# Designing a minibinder for a galactitol-specific PTS IIA component

The target is the galactitol-specific IIA component of a phosphotransferase system from Lactobacillaceae: MFSKSLVNLNVCVNNADELFDFIGKDAHEKGFANENYVRGLKKREAQYPTGLIFSDIKLALPHVDSIYINKPFIYVAKNAFPLKWFQMGDSKEMEVNNFLFLGIKEPQKQVGLLSSIIASFQDKSFVDDFKKIDTSDVMVKLMINKFAQIAV

The starting design is a 64-residue minibinder: QIDPELKELLEELLELLEDLIKIFGSKNTKKKIKKIYHNLKKYEDNGADEDDIEKAFDDLSEII

The site has two neighboring parts. One is a target helix running from Pro107 to Gln122, with Phe54 on a nearby strand, and the binder's first helix lies along it. The other includes the target's Arg44, Tyr48, His63 and the loop from Met88 to Asp90, and it receives the binder's C-terminus.

Every structure and binding outcome here is a prediction from a modeled interface, not a measurement. Each variant is built on the baseline, the best design so far, and compared with it.

## The C-terminus and the first helix

The first replacement is isoleucine 64 to glutamine. The binder's terminal Ile64 rests against the target's Met88, while its backbone hydrogen-bonds to Arg44 and His63. The replacement is predicted to be a large setback for binding, and the baseline stays. The variant has no reliable bound arrangement, so its contacts cannot be read. A polar amide may be a poor partner for the greasy methionine.

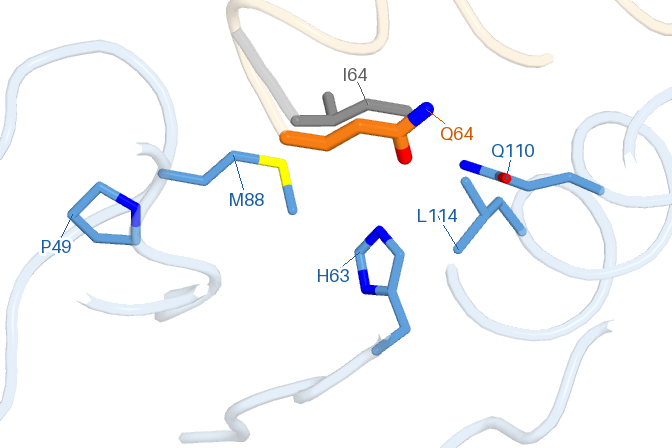
Isoleucine 64 to glutamine near the target's His63, Met88 and Leu114, with the old side chain gray, the new one orange and target residues blue. Dashes in these pictures mark polar contacts in a single prediction; the text goes by what most predictions agree on, which may be fewer bonds.

The binder's Glu62, on the third helix, lies against the target's Tyr48. Given glutamate 62 to lysine, the model would expect essentially unaltered binding, so glutamate remains. Lysine touches the same tyrosine, suggesting that charge matters little to this contact. Elsewhere, the binder's Ile23 loses touch with Gln122.

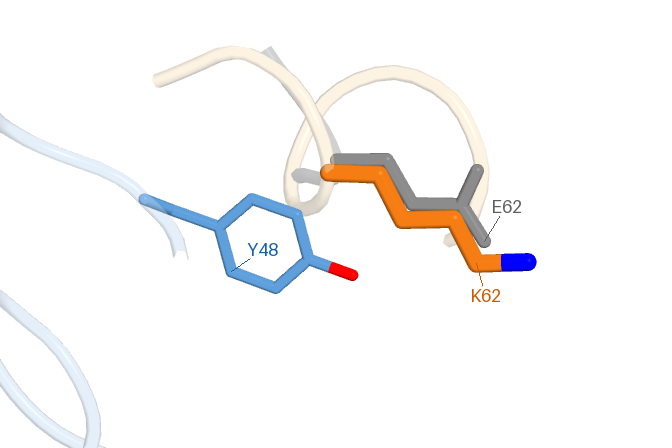
Glutamate 62 to lysine beside the target's Tyr48.

On the first helix, the binder's Leu13 meets the target's Val111. If leucine 13 to aspartate is introduced, binding is predicted to weaken, and the variant is set aside. The model cannot place it with confidence. A carboxylate is costly to remove from water, and a valine offers nothing in compensation.

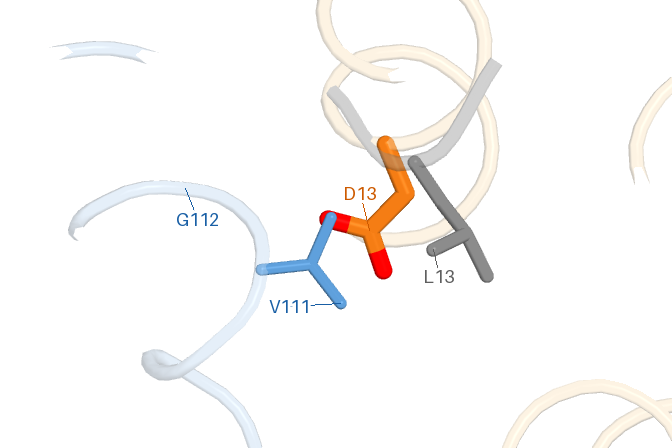
Leucine 13 to aspartate near the target's Val111 and Gly112.

Further along that helix comes isoleucine 23 to tryptophan. Ile23 sits against the target's Phe54, Ile118 and Gln122. The predicted outcome for binding is no real change, and the baseline holds. Tryptophan keeps those partners and reaches Leu52. The binder's Phe57 also gains Gln108, but its Leu20 loses Ile118. The patch seems to tolerate bulk without rewarding it.

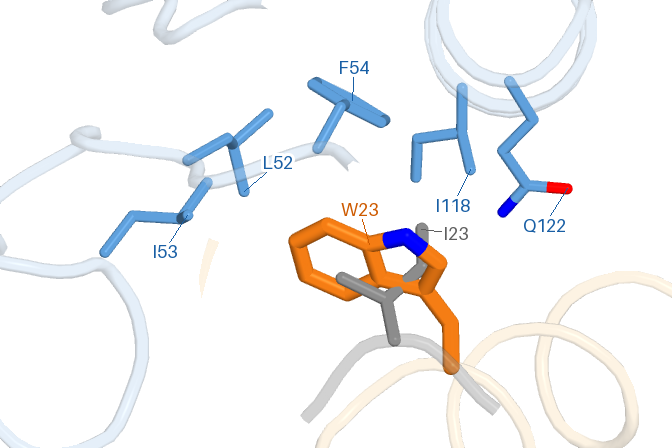
Isoleucine 23 to tryptophan among the target's Leu52, Phe54, Ile118 and Gln122.

Back at the terminus, isoleucine 64 to arginine alters the side chain lying on the target's Met88. Relative to the baseline, this variant is predicted to bind far worse, and it is dropped. No dependable complex emerges. A long, charged side chain plausibly suits this nonpolar contact poorly.

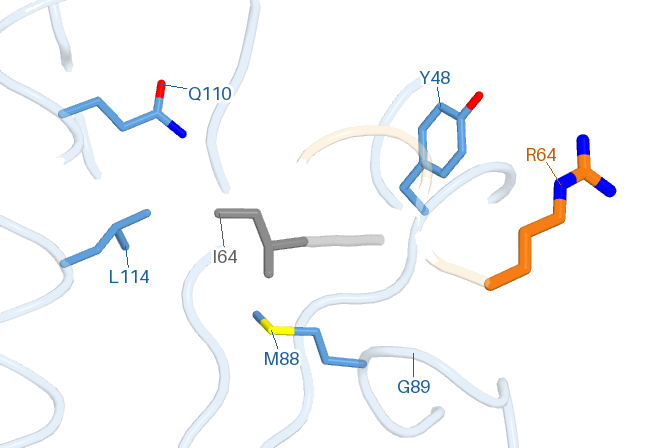
Isoleucine 64 to arginine, laid onto the baseline's pose, near the target's Tyr48, Met88 and Leu114.

## Along the target helix

The binder's Glu15 only grazes the target's Ser115. When glutamate 15 to leucine is modeled, the stability of the complex is about the same, and the replacement is not kept. Leucine finds no lasting partner on the target. A hydrophobic side chain presumably gains little where it has nothing to cover.

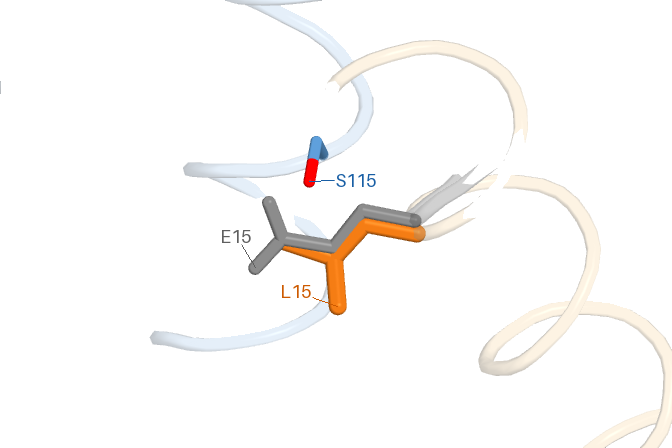
Glutamate 15 to leucine near the target's Ser115.

The next variant combines leucine 9 to phenylalanine, phenylalanine 57 to isoleucine and glutamate 62 to alanine. Leu9 touches the target's Gln108 and Val111, Phe57 touches Val111, and Glu62 touches Tyr48. The combination is expected to be a wash for binding, leaving the baseline in place. Phe9 keeps only Val111, Ile57 has no persistent target contact, and Ala62 still reaches Tyr48. Each replacement may be harmless, or their effects may cancel.

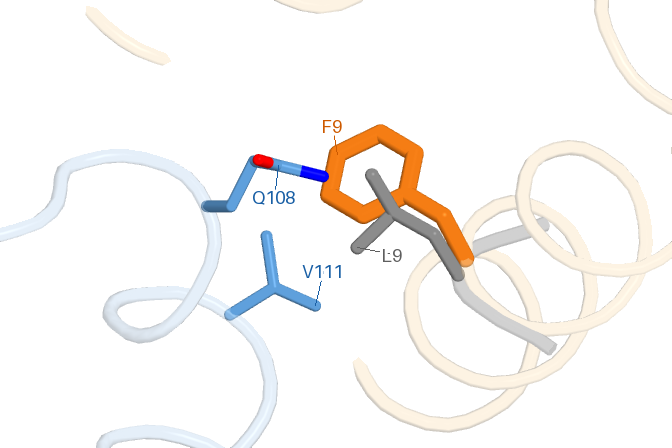
Leucine 9 to phenylalanine beside the target's Gln108 and Val111.

Now two acidic residues trade lengths: glutamate 15 to aspartate and aspartate 19 to glutamate. Both originals brush the target's Ser115, and Asp19 also brushes Ile118. Given this pair, the model would expect improved binding, and the variant becomes the baseline. Asp15 remains marginal, whereas Glu19 lies against Ile118 and Ala119 and hydrogen-bonds to Gln122. Its extra methylene could provide both nonpolar surface and the reach to meet the amide, although neither replacement is tested alone.

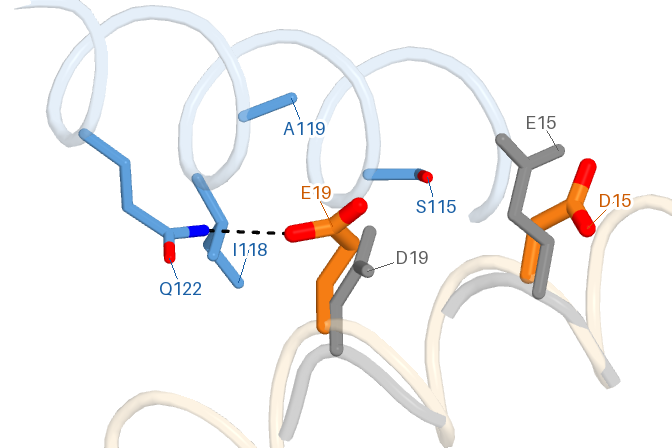
Aspartate 19 to glutamate and glutamate 15 to aspartate along the target's Ser115, Ile118, Ala119 and Gln122.

## Around Met88 and Phe54

In this baseline, the binder's Ile64 still contacts the target's Met88, with a backbone hydrogen bond to Arg44. If isoleucine 64 to valine is introduced, binding is expected to stay about the same, so isoleucine is retained. Valine preserves both interactions, though the backbone bond between the binder's Ile63 and the target's Gly89 disappears. A smaller branched, nonpolar side chain appears sufficient.

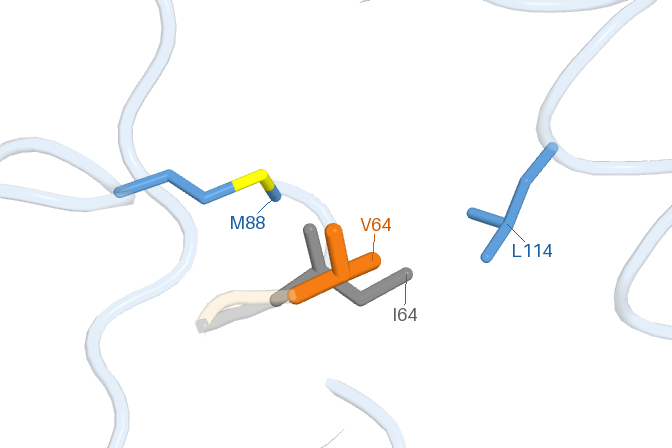
Isoleucine 64 to valine beside the target's Met88 and Leu114.

The same trimming is applied on the first helix: isoleucine 23 to valine. Ile23 now touches the target's Leu52, Phe54, Ile118 and Gln122. The computed outcome for binding is an improvement, and valine is carried forward. It gives up Leu52 but keeps the rest, while the binder's Lys22 gains contact with Gln122. Since tryptophan was tolerated earlier, simple crowding is an unconvincing explanation. Valine may instead let this end of the helix settle more favorably.

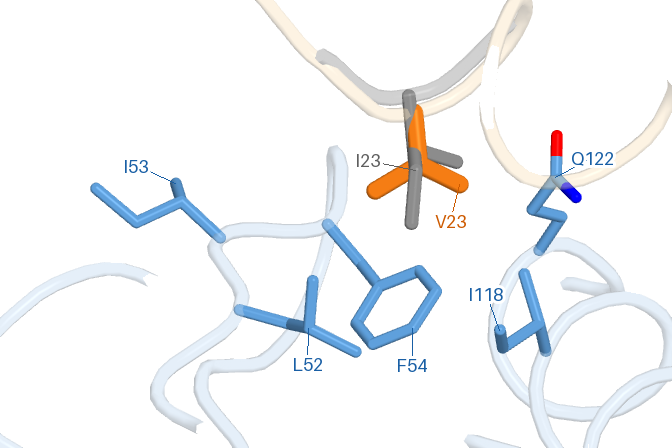
Isoleucine 23 to valine among the target's Leu52, Phe54, Ile118 and Gln122.

Next door, phenylalanine 24 to leucine changes a binder loop residue that leans on the target's Met88. Relative to the baseline, the variant is predicted to bind better, and it takes over. Leucine has the same partner, so the contacts do not explain the gain.

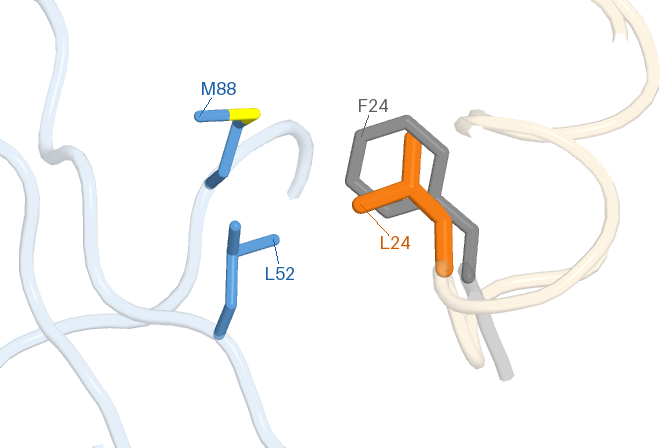
Phenylalanine 24 to leucine near the target's Leu52 and Met88.

## Across both parts of the site

This variant pairs leucine 16 to tyrosine with serine 61 to tryptophan. Leu16 lies on the target's Val111, Leu114 and Ser115, and the backbone of Ser61 hydrogen-bonds to Arg44. When the pair is modeled, the complex is strongly destabilized, and both replacements are discarded.

Yet the contacts expand. Tyr16 adds Ile118, and the binder's Glu12 gains Val111. Trp61 keeps the backbone bond, presses against the target's Arg44, His63 and Ile104, and hydrogen-bonds to Asp65. One or both large rings may strain the fit. Touching more of a target does not guarantee better predicted binding.

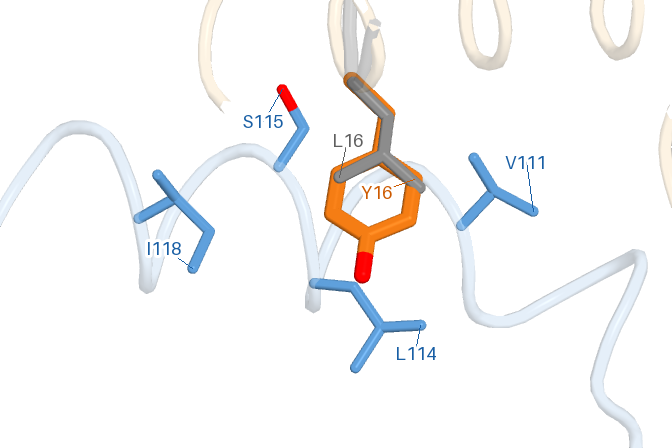
Leucine 16 to tyrosine against the target's Val111, Leu114, Ser115 and Ile118.

Isoleucine 64 to glutamine returns on the current baseline, where Ile64 contacts the target's Met88 and makes backbone bonds to Arg44 and His63. The replacement is predicted to be a setback for binding, and isoleucine stays. This time the complex can be read: glutamine keeps those contacts and adds a hydrogen bond to His63. The binder's Ile63 regains its backbone bond to Gly89, while Ser61 loses its bond to Arg44. The new polar bonds apparently do not compensate for that loss and the less hydrophobic side chain.

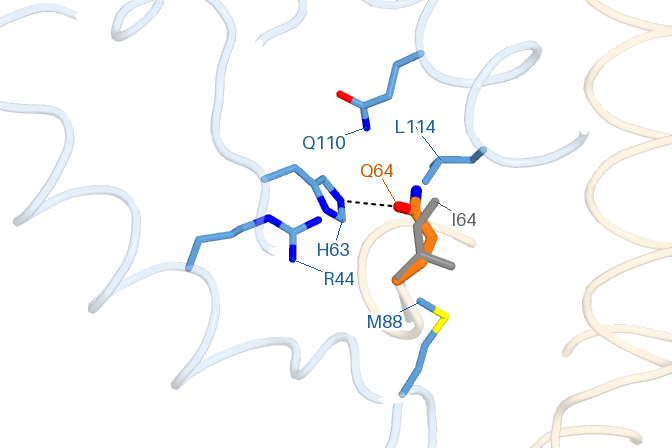
Isoleucine 64 to glutamine among the target's Arg44, His63, Met88 and Leu114.

## The Val111 surface and the opposite loops

Next come leucine 13 to isoleucine and serine 26 to asparagine. Leu13 contacts the target's Val111, and Ser26 contacts Asp90. Given both, the model would expect stronger binding, making this the new baseline. Ile13 only skims Val111, and Asn26 stays against Asp90. Elsewhere, the binder's Glu8 meets Gln108, Leu9 meets Pro107, and Glu12 meets Val111. The start of the first helix may be seated better, but the credit cannot be divided between the replacements.

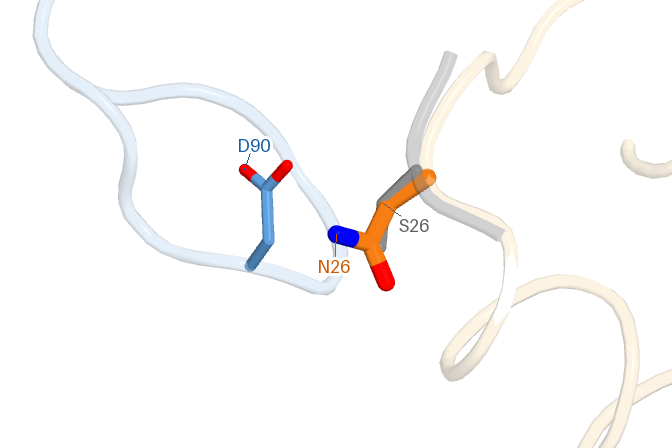
Serine 26 to asparagine beside the target's Asp90.

Another variant brings together leucine 9 to methionine, aspartate 58 to glutamate and glutamate 62 to alanine. Leu9 rests on the target's Pro107 and Gln108, Asp58 has no regular target partner, and Glu62 touches Tyr48. If these are introduced, binding is predicted to weaken, so none is adopted here. Glu58 remains uninvolved and Ala62 keeps Tyr48, but Met9 loses its hold. The binder's Glu8 also loses Gln108, and Glu12 loses Val111 and Gly112. This points toward a loosened first helix without proving methionine responsible.

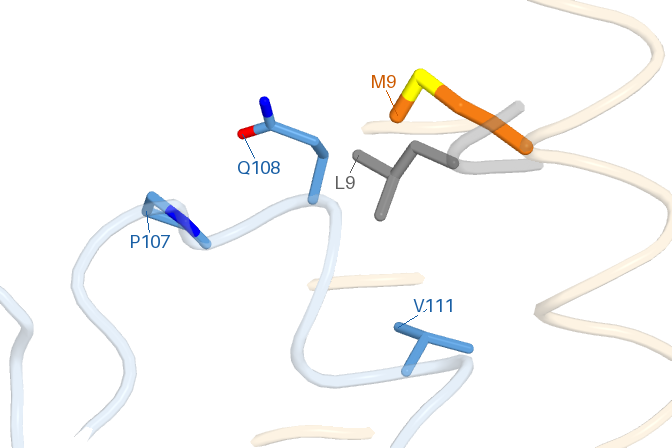
Leucine 9 to methionine near the target's Pro107, Gln108 and Val111.

The binder then receives glutamate 12 to glutamine, isoleucine 63 to tyrosine and isoleucine 64 to aspartate. Glu12 touches the target's Val111 and Gly112, and Ile63 lightly brushes Tyr48, Pro49, Met88 and Gly89. Ile64 has its Met88 contact and backbone bonds to Arg44 and His63. The predicted outcome for binding is a steep decline, and the baseline stands. No trustworthy bound arrangement is found. Asp64 is a natural suspect given the other polar replacements there, but its effect is not isolated.

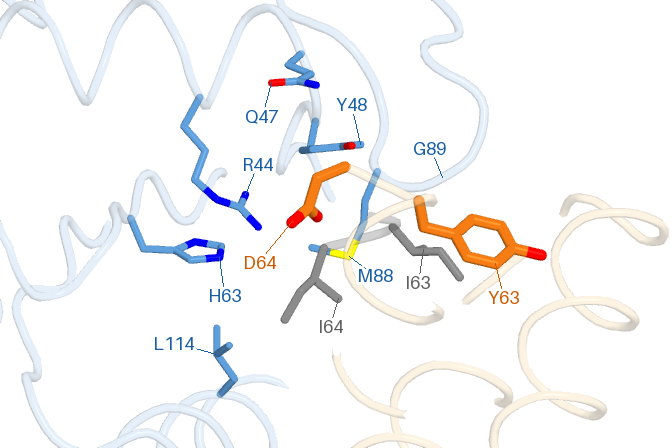
Isoleucine 64 to aspartate and isoleucine 63 to tyrosine, laid onto the baseline's pose, near the target's Arg44, Tyr48, His63 and Met88.

A further variant combines glutamate 12 to alanine, lysine 32 to arginine and glutamate 62 to alanine. Glu12 lies against the target's Val111 and Gly112, Lys32 on the second helix has no stable target contact, and Glu62 meets Tyr48. Relative to the baseline, the variant is expected to bind better, and all three replacements are kept. Ala12 retains Val111, Arg32 grazes Gly89, and Ala62 retains Tyr48.

Elsewhere, the binder's Glu8 forms a salt bridge with the target's Lys109. Against that, its Glu5 approaches the like-charged Glu106 and its Leu20 loses Ile118. Removing a charge beside Val111 may help, as may the salt bridge. Ala62 has now appeared in neutral, worse and better variants, so its own contribution is unresolved.

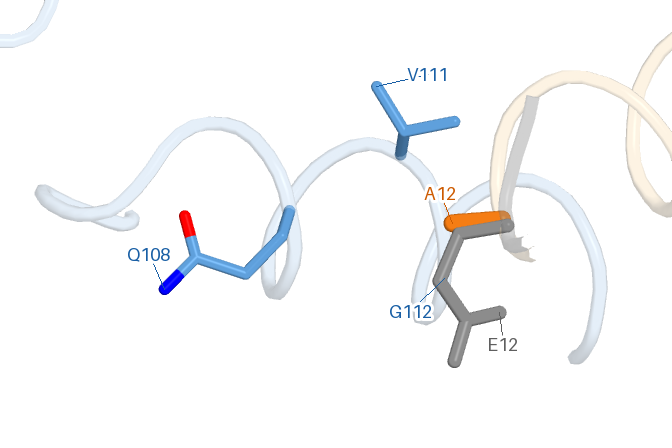
Glutamate 12 to alanine near the target's Gln108, Val111 and Gly112.

## What the target asks of a binder

That last variant is the best overall, with a confidently modeled interface and far better predicted binding than the starting design: QIDPELKELLEAILDLLEELIKVLGNKNTKKRIKKIYHNLKKYEDNGADEDDIEKAFDDLSAII

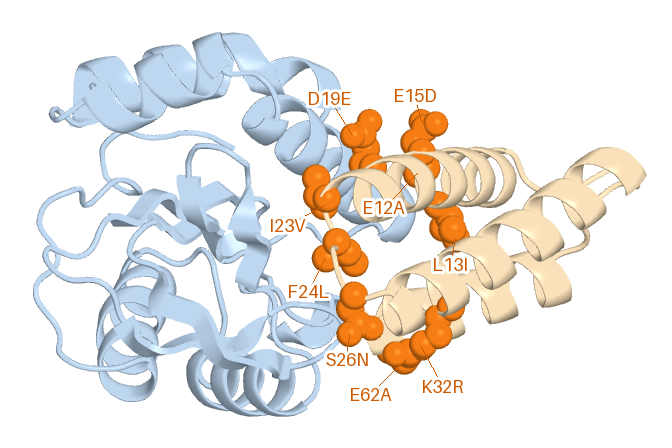
The final complex, with the target pale blue, the binder pale orange and side chains that differ from the start shown as orange spheres.

The predictions favor a mostly nonpolar face along the target helix. The binder's Leu9, Ala12, Leu16 and Phe57 gather around the target's Val111, while a compact Val23 meets Phe54 and Ile118. Position 13 fares better with leucine or isoleucine than with aspartate. At the edges, the favored design has polar side chains that reach partners: its Glu8 to the target's Lys109, Glu19 to Gln122, and Asn26 to Asp90. These arose in combined variants, so their individual value is uncertain.

At the target's Met88, the predictions favor leucine over phenylalanine at binder position 24, and isoleucine or valine at position 64. The backbones of binder residues 61 and 64 bond to the target's Arg44, with 64 also reaching His63. Positions 15 and 62 appear permissive. The main things to avoid are a polar or charged side chain at 64, aspartate at 13, and large aromatic rings at 16 and 61 together.